# Designing a minibinder against a Desulfomonile tiedjei protein

The target is the dinitrogenase iron-molybdenum cofactor biosynthesis domain-containing protein from Desulfomonile tiedjei.

Target sequence: MNVKRVLVPLLGDDVAPRFDLAPEALIATVDSEGRVAFEKSIVLPQASAETLCRLIMSEKIDMVICCAIEEEYYQYLAWKKIHVVDSVIGPFDRVLDKLSTGSISSGEVLLDD

Starting binder: MFWKKLKGDFDIKTFMAELLMSLKKRPVEDLEENLEEMEEMEDQDLSEKVKKVLKKIIKIVKKKIKKKKKKQ

Structure prediction before any mutation:
């Protein structure tokens, strides 16, 4: 069974513009049939990339969907075998909808009309 | 290179995300200025990924400007 745990750094209802300044993170699961289940939202004690990376490791995240991320953190997560989908812009509900239809690629602009 | 202009993939991605988050609240004059800035950004040496996103955002902002002007 290929269940993926996905983390999305948030600012309000949107993917956080900066990974290193996100005050909150959303965690969801995607099952092998593409069903997306919201698991929880976590307010970070400090909005920092180091805090977020520690959460990513402790929550056993498989995939991070973010917008702007500095190269050092991108490489760190990749070194830890975590799939980083970067340059994603839009509200988190659109991100979850996109995930439920298959896959999400770096550079997606996901807007509600 | 003027410091007030955004440069590079990271800064431009951050700008685009923040712009879209506030799109409904921005007055048309601000959006017109942002559009000009973004059209200048297309001339930078940006990754293909960021160029694709920038082109999408430019279209979205143009459409929003047109919509706001109709509502005067």
């Amino acid at each position: 069974m290929n269940v993926k745990r996905v983390l999305v750094p948030l600012l309000g209802d949107d993917v956080a513009p900066r990974f290193d300044l996100a005050p909150e993170a959303l965690i969801a699961t995607v099952d092998s049939e593409g069903r997306v289940a919201f698991e929880k939202s976590i307010v970070l004690p400090q909005a920092s990339a180091e805090t977020l990376c520690r959460l990513i490791m402790s929550e056993k995240i498989d995939m991070v969907i973010c917008c702007a991320i500095e190269e050092e953190y991108y490489q760190y997560l990749a070194w830890k075998k975590i799939h980083v989908v970067d340059s994603v812009i839009g509200p988190f509900d659109r991100v979850l909808d996109k995930l439920s239809t298959g896959s999400i690629s770096s550079g997606e602009v996901l807007l509600d009309d | 290179m003027f410091w007030k202009k955004l440069k590079g993939d990271f800064d431009i991605k951050t700008f685009m995300a923040e712009l879209l988050m506030s799109l409904k609240k921005r007055p048309v004059e601000d959006l017109e200025e942002n559009l000009e800035e973004m059209e200048e950004m297309e001339d930078q040496d940006l990754s293909e990924k960021v160029k694709k996103v920038l082109k999408k955002i430019i279209k979205i902002v143009k459409k929003k400007i047109k919509k706001k002007k109709k509502k005067q």

None of these binders has been made or tested, so every structure and binding effect is a computed prediction.

## 1. Phenylalanine in place of Ala17

Ala17, on the binder's first helix, rests against the target's Pro17 and Ile89. Would phenylalanine here make the design bind any differently?

Yes, it is predicted to bind more weakly, and the variant cannot be placed reliably on the target. The ring probably needs more room than the methyl group occupies. The starting design remains the parent, the best design so far and the basis for the next replacement.

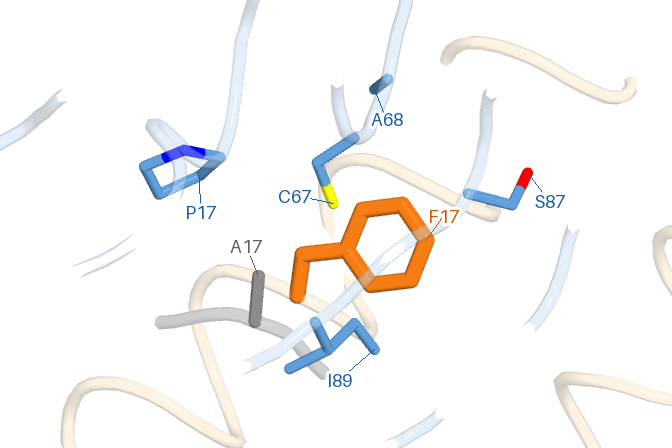
Phenylalanine (orange) in place of binder Ala17 (gray), with target residues including Pro17, Cys67 and Ile89 in blue. The close-ups each come from a single predicted structure, whose polar contacts are dashed; the text counts only contacts that most of the models share.

## 2. Aspartate in place of Ala17

The same binder alanine has nonpolar partners in target Pro17 and Ile89. Briefly, what does aspartate here do to binding?

It impairs predicted binding severely, and no dependable bound arrangement emerges. A carboxylate in this spot would likely be both crowded and stripped of water. The parent keeps alanine.

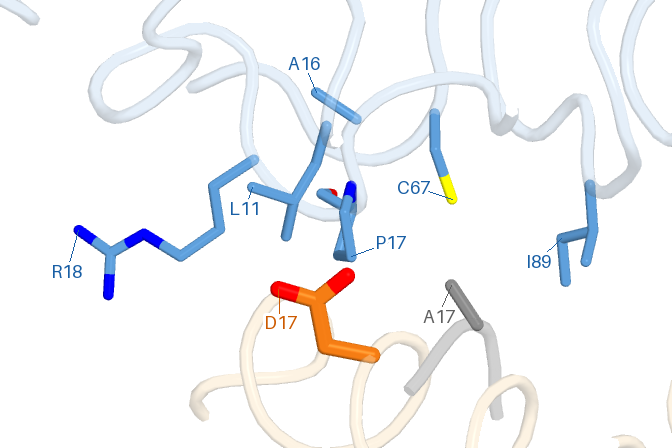
Aspartate in place of binder Ala17, laid onto the earlier design's pose, near target Pro17, Arg18, Cys67 and Ile89.

## 3. Leucine in place of Lys56

Lys56, on the binder's third helix, lies against target Val109. After its replacement with leucine, does binding go down?

Yes, computed binding goes down, so lysine stays. Leucine might seem a natural partner for valine, but the variant's position on the target is uncertain, leaving no contacts to explain the loss.

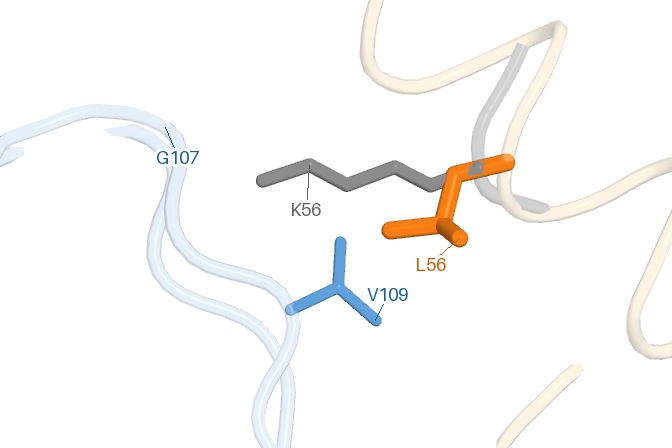
Leucine in place of binder Lys56, beside target Gly107 and Val109.

## 4. Glutamine in place of Glu39

Glu39, on the binder's second helix, makes no lasting contact with the target. If glutamine here were the only difference from the parent, would binding remain the same?

No, it is expected to increase, and Gln39 is carried forward. Glutamine has no regular target partner either, so contacts do not explain the gain. Removing a negative charge from this acidic helix may ease repulsion within the binder.

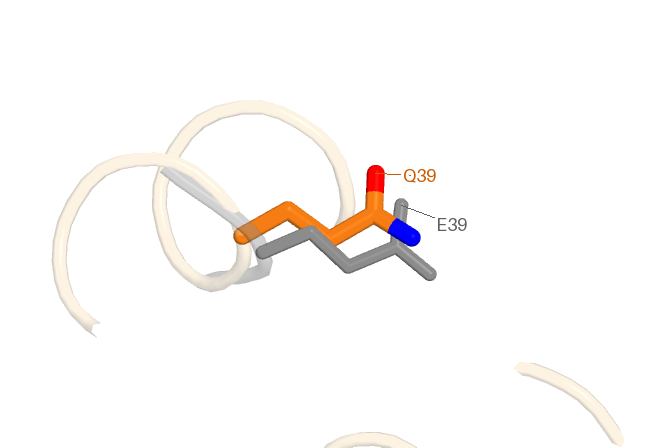
Glutamine in place of binder Glu39, with no target residue near enough to be drawn.

## 5. Arginine in place of Lys13

Lys13, on the binder's first helix, touches target Ala68 and Ser87, hydrogen-bonds to that serine and forms a salt bridge with target Asp86. Is arginine here one to keep or toss?

Toss it, since modelled binding worsens. Arginine retains all those interactions and adds a hydrogen bond to the backbone of target Ile69, while binder Lys56 gains one to the backbone of target Gly107. The added bonds do not account for a loss, but fitting a broad, charged group against these loops may cost more than they repay.

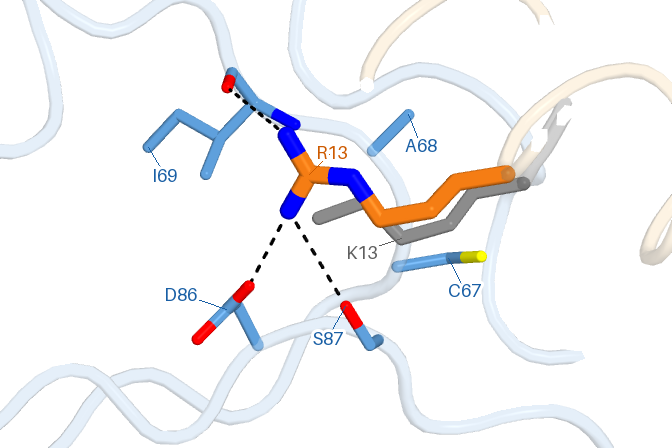
Arginine in place of binder Lys13, with target Ala68, Ile69, Asp86 and Ser87.

## 6. Valine in place of Met16

Met16, on the binder's first helix, only grazes target Ile89. Is the binder improved by valine here?

It appears not, as predicted binding worsens, and methionine stays. Valine grazes the same residue, so the cause may lie within the binder, where a short side chain branched at its beta carbon could support the fold less well.

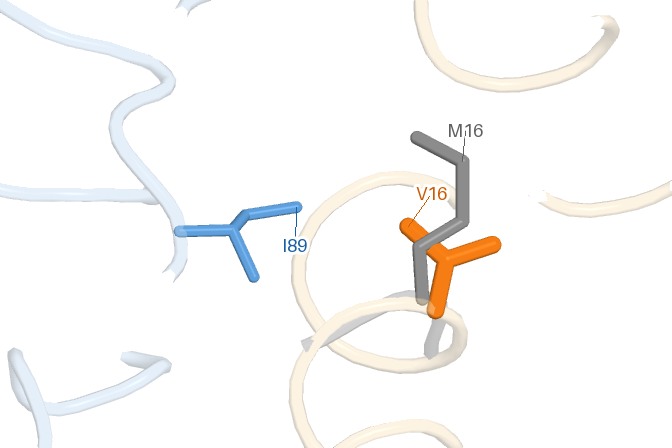
Valine in place of binder Met16, near target Ile89.

## 7. Leucine in place of Ala17

Binder Ala17 meets target Pro17 and Ile89 with just a methyl group. Would leucine, nonpolar and more flexible than a ring, leave binding any different from the parent's?

Yes, binding is predicted to be far weaker, with no trustworthy placement on the target. Together with the phenylalanine result, this suggests too little space even for a chemically compatible group. Alanine is retained.

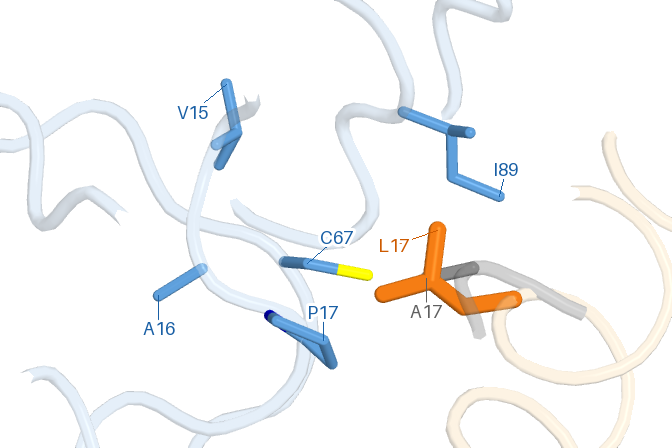
Leucine in place of binder Ala17, among target Ala16, Pro17, Cys67 and Ile89.

## 8. Isoleucine in place of Lys13

Binder Lys13 sits against target Ala68 and Ser87, with a hydrogen bond to the latter and a salt bridge to target Asp86. In short, how does isoleucine here affect binding?

It improves computed binding, and this variant becomes the parent. Ile13 gives up both polar interactions and nestles against target Cys67, Ala68 and Ser87. Binder Lys49 shifts its packing from target Ser106 to Asp86, and binder Lys52 gains hydrogen bonds to target Ser105 and the backbone of Ser106. The patch around binder position 13 seems to prefer a compact hydrophobic group, which is cheaper to bury than a charge.

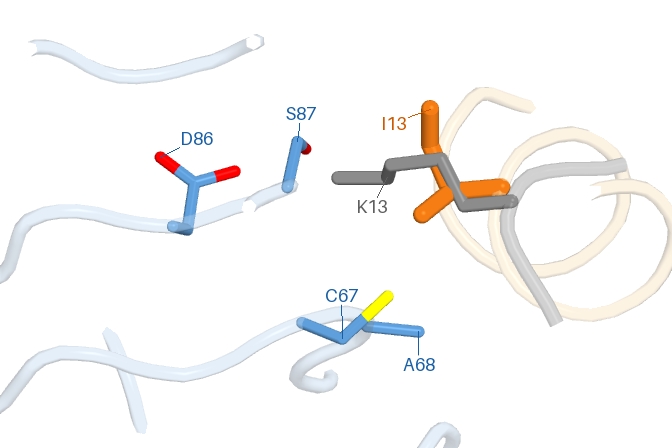
Isoleucine in place of binder Lys13, with target Cys67, Ala68, Asp86 and Ser87.

## 9. Glutamine in place of Glu18

Glu18, on the binder's first helix, leans on target Pro17. Once it becomes glutamine, does binding drop?

No, predicted binding stays about level, and the parent is unchanged. Glutamine leans on the same proline, suggesting that this contact does not depend on charge.

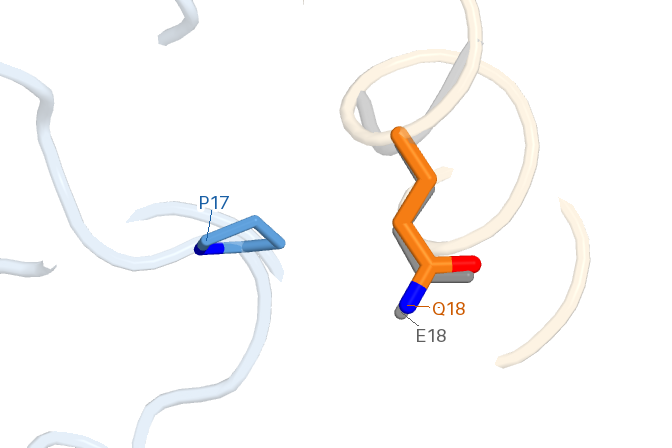
Glutamine in place of binder Glu18, beside target Pro17.

## 10. Arginine in place of Lys52

Lys52, on the binder's third helix, touches target Gly107 and hydrogen-bonds to target Ser105 and the backbone of Ser106. With arginine here as the only change, would binding remain the same?

Yes, it is expected to remain much the same, and lysine stays. Arginine loses those bonds and merely brushes target Ser106, while binder Lys49 loses its packing against target Asp86. The hydrogen bonds probably contribute little, perhaps because water can replace them.

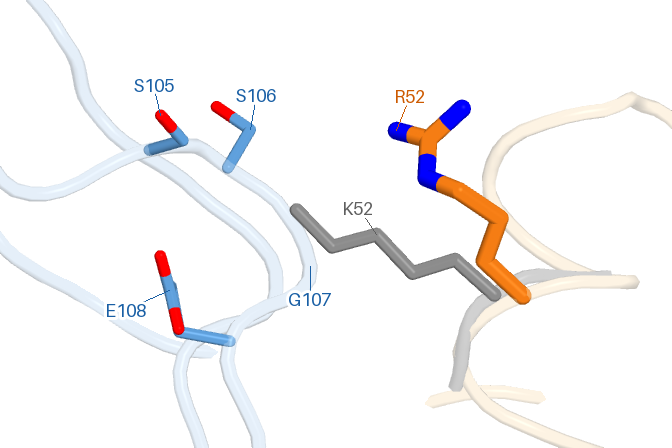
Arginine in place of binder Lys52, along target Ser105, Ser106, Gly107 and Glu108.

## 11. Leucine in place of Glu18

Binder Glu18 sets a charged side chain beside the nonpolar ring of target Pro17. As far as binding goes, should leucine here be kept or tossed?

Either would do, as modelled binding is essentially unaffected, and the parent keeps glutamate. Leucine maintains the proline contact, while binder Val53 loses touch with target Val109. Extra hydrophobic surface apparently earns little at this position.

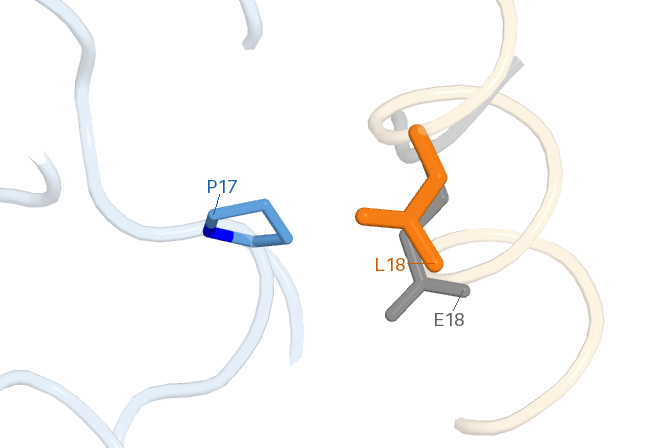
Leucine in place of binder Glu18, next to target Pro17.

## 12. Glycine in place of Ala17

The methyl group of binder Ala17 fits against target Pro17 and Ile89. Is the binder improved by glycine, which removes it?

It appears not, since predicted binding hardly changes, and alanine stays. Glycine only skims target Pro17, Cys67 and Ile89. Binder Lys56 gains a hydrogen bond to the backbone of target Gly107, but binder Lys52 loses its bond to target Ser105 and its contact with Gly107, and binder Val53 parts from target Val109. Being small seems to matter more here than the methyl group's own packing.

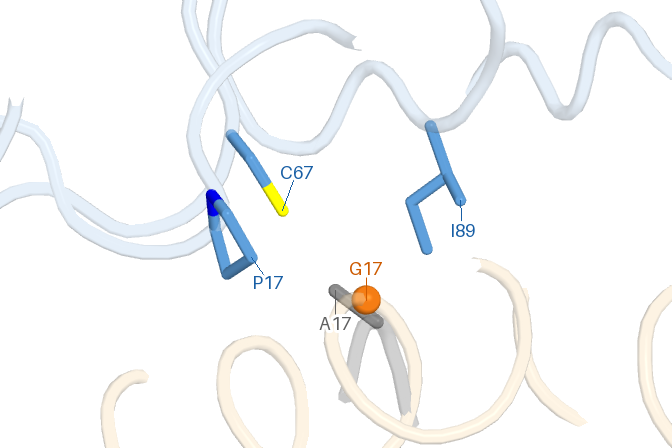
Glycine in place of binder Ala17, facing target Pro17, Cys67 and Ile89.

## 13. Phenylalanine in place of Ile13

Binder Ile13 is seated against target Cys67, Ala68 and Ser87. Would phenylalanine make the variant bind any differently from the parent?

Yes, it is computed to bind far more weakly, so isoleucine is retained. The ring keeps only the contact with target Ser87. Binder Lys49 also loses its packing against target Asp86 and Ser87, and binder Lys52 its hydrogen bond to target Ser105. The rigid ring probably cannot settle where isoleucine does and disturbs the neighboring interface.

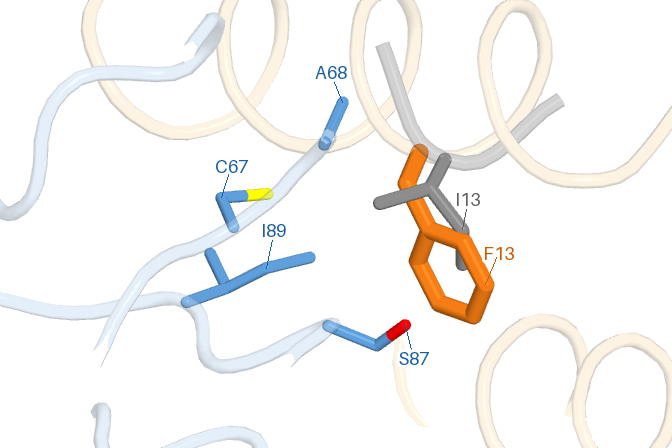
Phenylalanine in place of binder Ile13, with target Cys67, Ala68, Ser87 and Ile89.

## 14. Valine in place of Leu20

Leu20, on the binder's first helix, presses against target Ile89 and Leu111. Put briefly, what does valine here mean for binding?

It improves predicted binding, and Val20 joins the parent. Valine reaches both of the same partners, although binder Val53 loses its contact with target Val109. The contacts alone do not explain the gain, but a shorter nonpolar side chain may fit this hydrophobic patch with less strain.

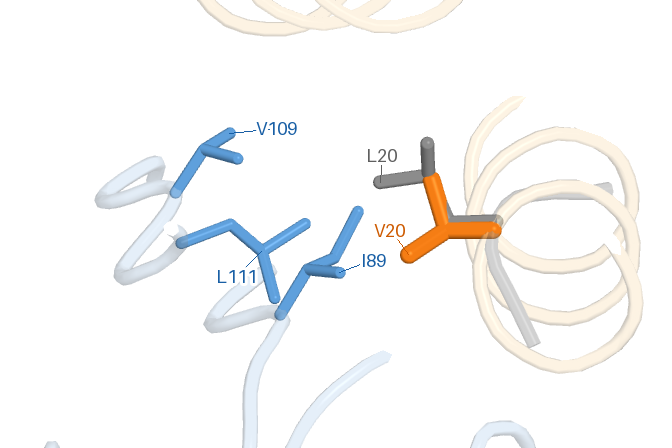
Valine in place of binder Leu20, near target Ile89, Val109 and Leu111.

## 15. Tryptophan in place of Phe10

Phe10, on the binder's first helix, lies against target Arg18, Ala68, Ile69 and Glu70. After a replacement with tryptophan, does binding fall?

Yes, modelled binding falls, and phenylalanine stays. Tryptophan touches the same residues, so no lost partner accounts for the result. Its larger ring system, with a polar NH group, may match this surface less well.

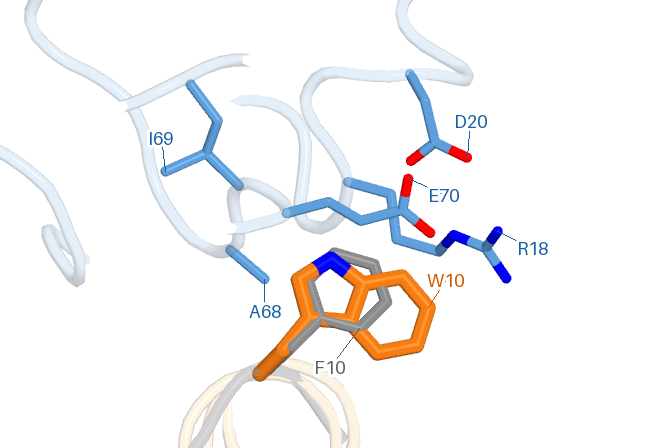
Tryptophan in place of binder Phe10, among target Arg18, Asp20, Ala68, Ile69 and Glu70.

## 16. Serine in place of Lys56

Binder Lys56 still lies against target Val109. If the variant differed from the parent only by serine here, would binding hold steady?

Yes, it is predicted to stay about the same, and the parent keeps lysine. Serine also contacts the valine, so neither length nor positive charge seems essential. Given leucine's result on an earlier parent, the position may simply prefer a polar residue.

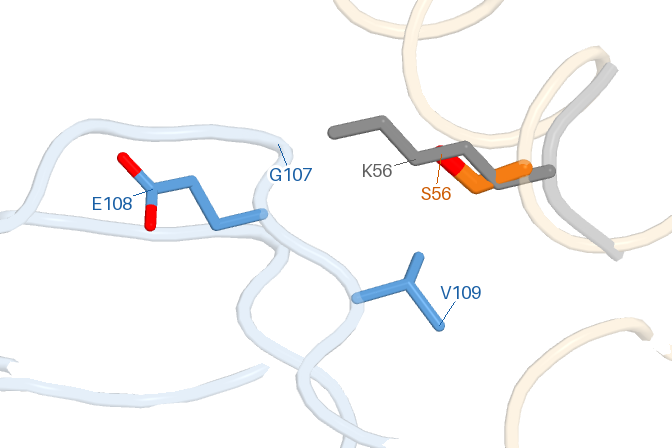
Serine in place of binder Lys56, beside target Gly107, Glu108 and Val109.

## 17. Glycine in place of Ala17, alongside Val20

Binder Ala17 still meets target Pro17 and Ile89, but now has valine one helical turn away. In this setting, is glycine one to keep or toss?

It could go either way, because computed binding is about equal, and alanine remains. Glycine again makes only faint contact with target Pro17, Cys67 and Ile89. The apparent tolerance for a smaller residue holds with either leucine or valine at binder position 20.

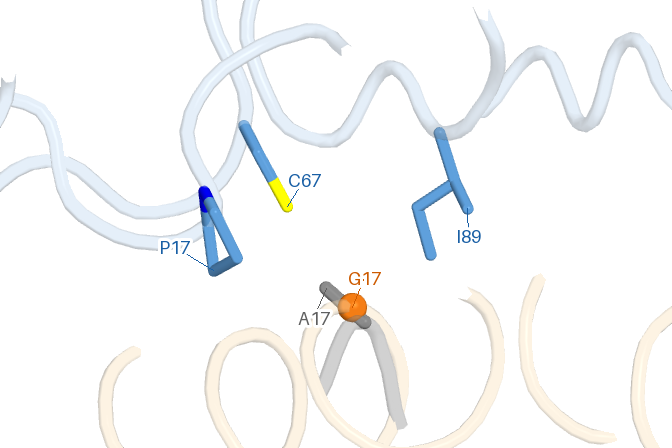
Glycine in place of binder Ala17, with target Pro17, Cys67 and Ile89.

## 18. Isoleucine in place of Thr14

Thr14, on the binder's first helix, touches target Arg18. Does isoleucine here improve the binder?

Apparently not, as expected binding is little changed, and threonine stays. Isoleucine keeps that contact and also reaches target Ala68, while binder Lys56 gains a hydrogen bond to the backbone of target Gly107. The threonine hydroxyl seems dispensable, and the added contacts bring no evident benefit.

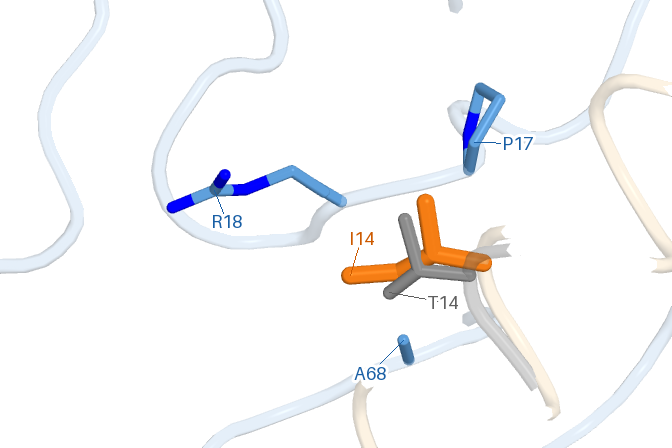
Isoleucine in place of binder Thr14, near target Pro17, Arg18 and Ala68.

## 19. Phenylalanine in place of Met16

Binder Met16 makes only glancing contact with target Ile89. Would phenylalanine leave binding any different from the parent's?

No, predicted binding is essentially no different, and methionine is retained. The ring touches that isoleucine just as lightly. Since phenylalanine is tolerated where valine was not, the position may need length or an unbranched beta carbon for the binder's own structure.

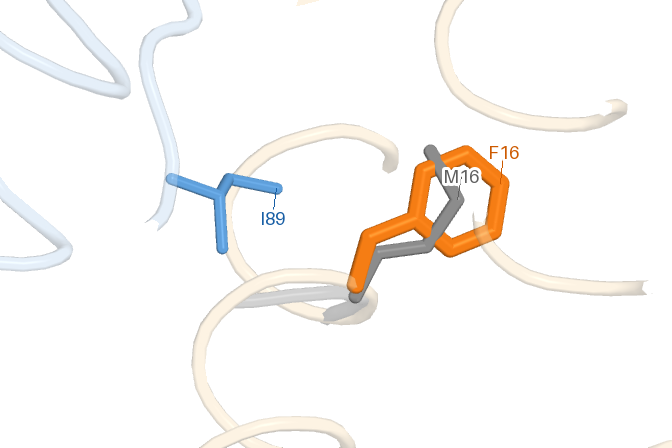
Phenylalanine in place of binder Met16, beside target Ile89.

## What this target wants from a binder

The best design overall carries isoleucine in place of Lys13, valine in place of Leu20 and glutamine in place of Glu39. It is predicted to bind far better than the starting design, and its interface is modelled with confidence.

Final binder: MFWKKLKGDFDIITFMAELVMSLKKRPVEDLEENLEEMQEMEDQDLSEKVKKVLKKIIKIVKKKIKKKKKKQ

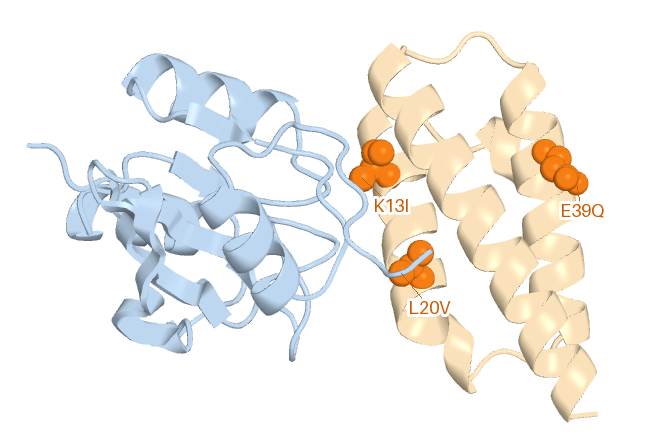
The final complex, with the target in pale blue, the binder in pale orange and the side chains that differ from the start as orange spheres.

The predictions favor a closely fitted, mostly nonpolar face on the binder's first helix, set against the target's loops. They prefer phenylalanine to tryptophan at binder position 10, against target Arg18 and Ala68 to Glu70. At position 13 they favor isoleucine against target Cys67, Ala68 and Ser87, even at the price of a salt bridge. Position 17 does best with alanine or glycine opposite target Pro17 and Ile89, and position 20 with valine over leucine against target Ile89 and Leu111. Away from the interface, they favor glutamine at binder position 39, for uncertain reasons.

Binder positions 14, 18 and 52 tolerate the replacements tried, and position 56 accepts lysine or serine. The rest of the modelled interface is never varied, so its preferences are unknown. There, binder Met21 meets target Leu11, Asp14 and Pro17, binder Lys49 forms a salt bridge with target Asp86, and binder Val53, Ile57 and Ile60 line target Gly107, Val109 and Leu111.

The predictions argue most strongly against bulk or negative charge at binder position 17 and phenylalanine at 13. They also disfavor arginine at 13, valine at 16 and leucine at 56. On this surface, a side chain of suitable size appears to do more for predicted binding than extra hydrogen bonds or extra hydrophobic bulk.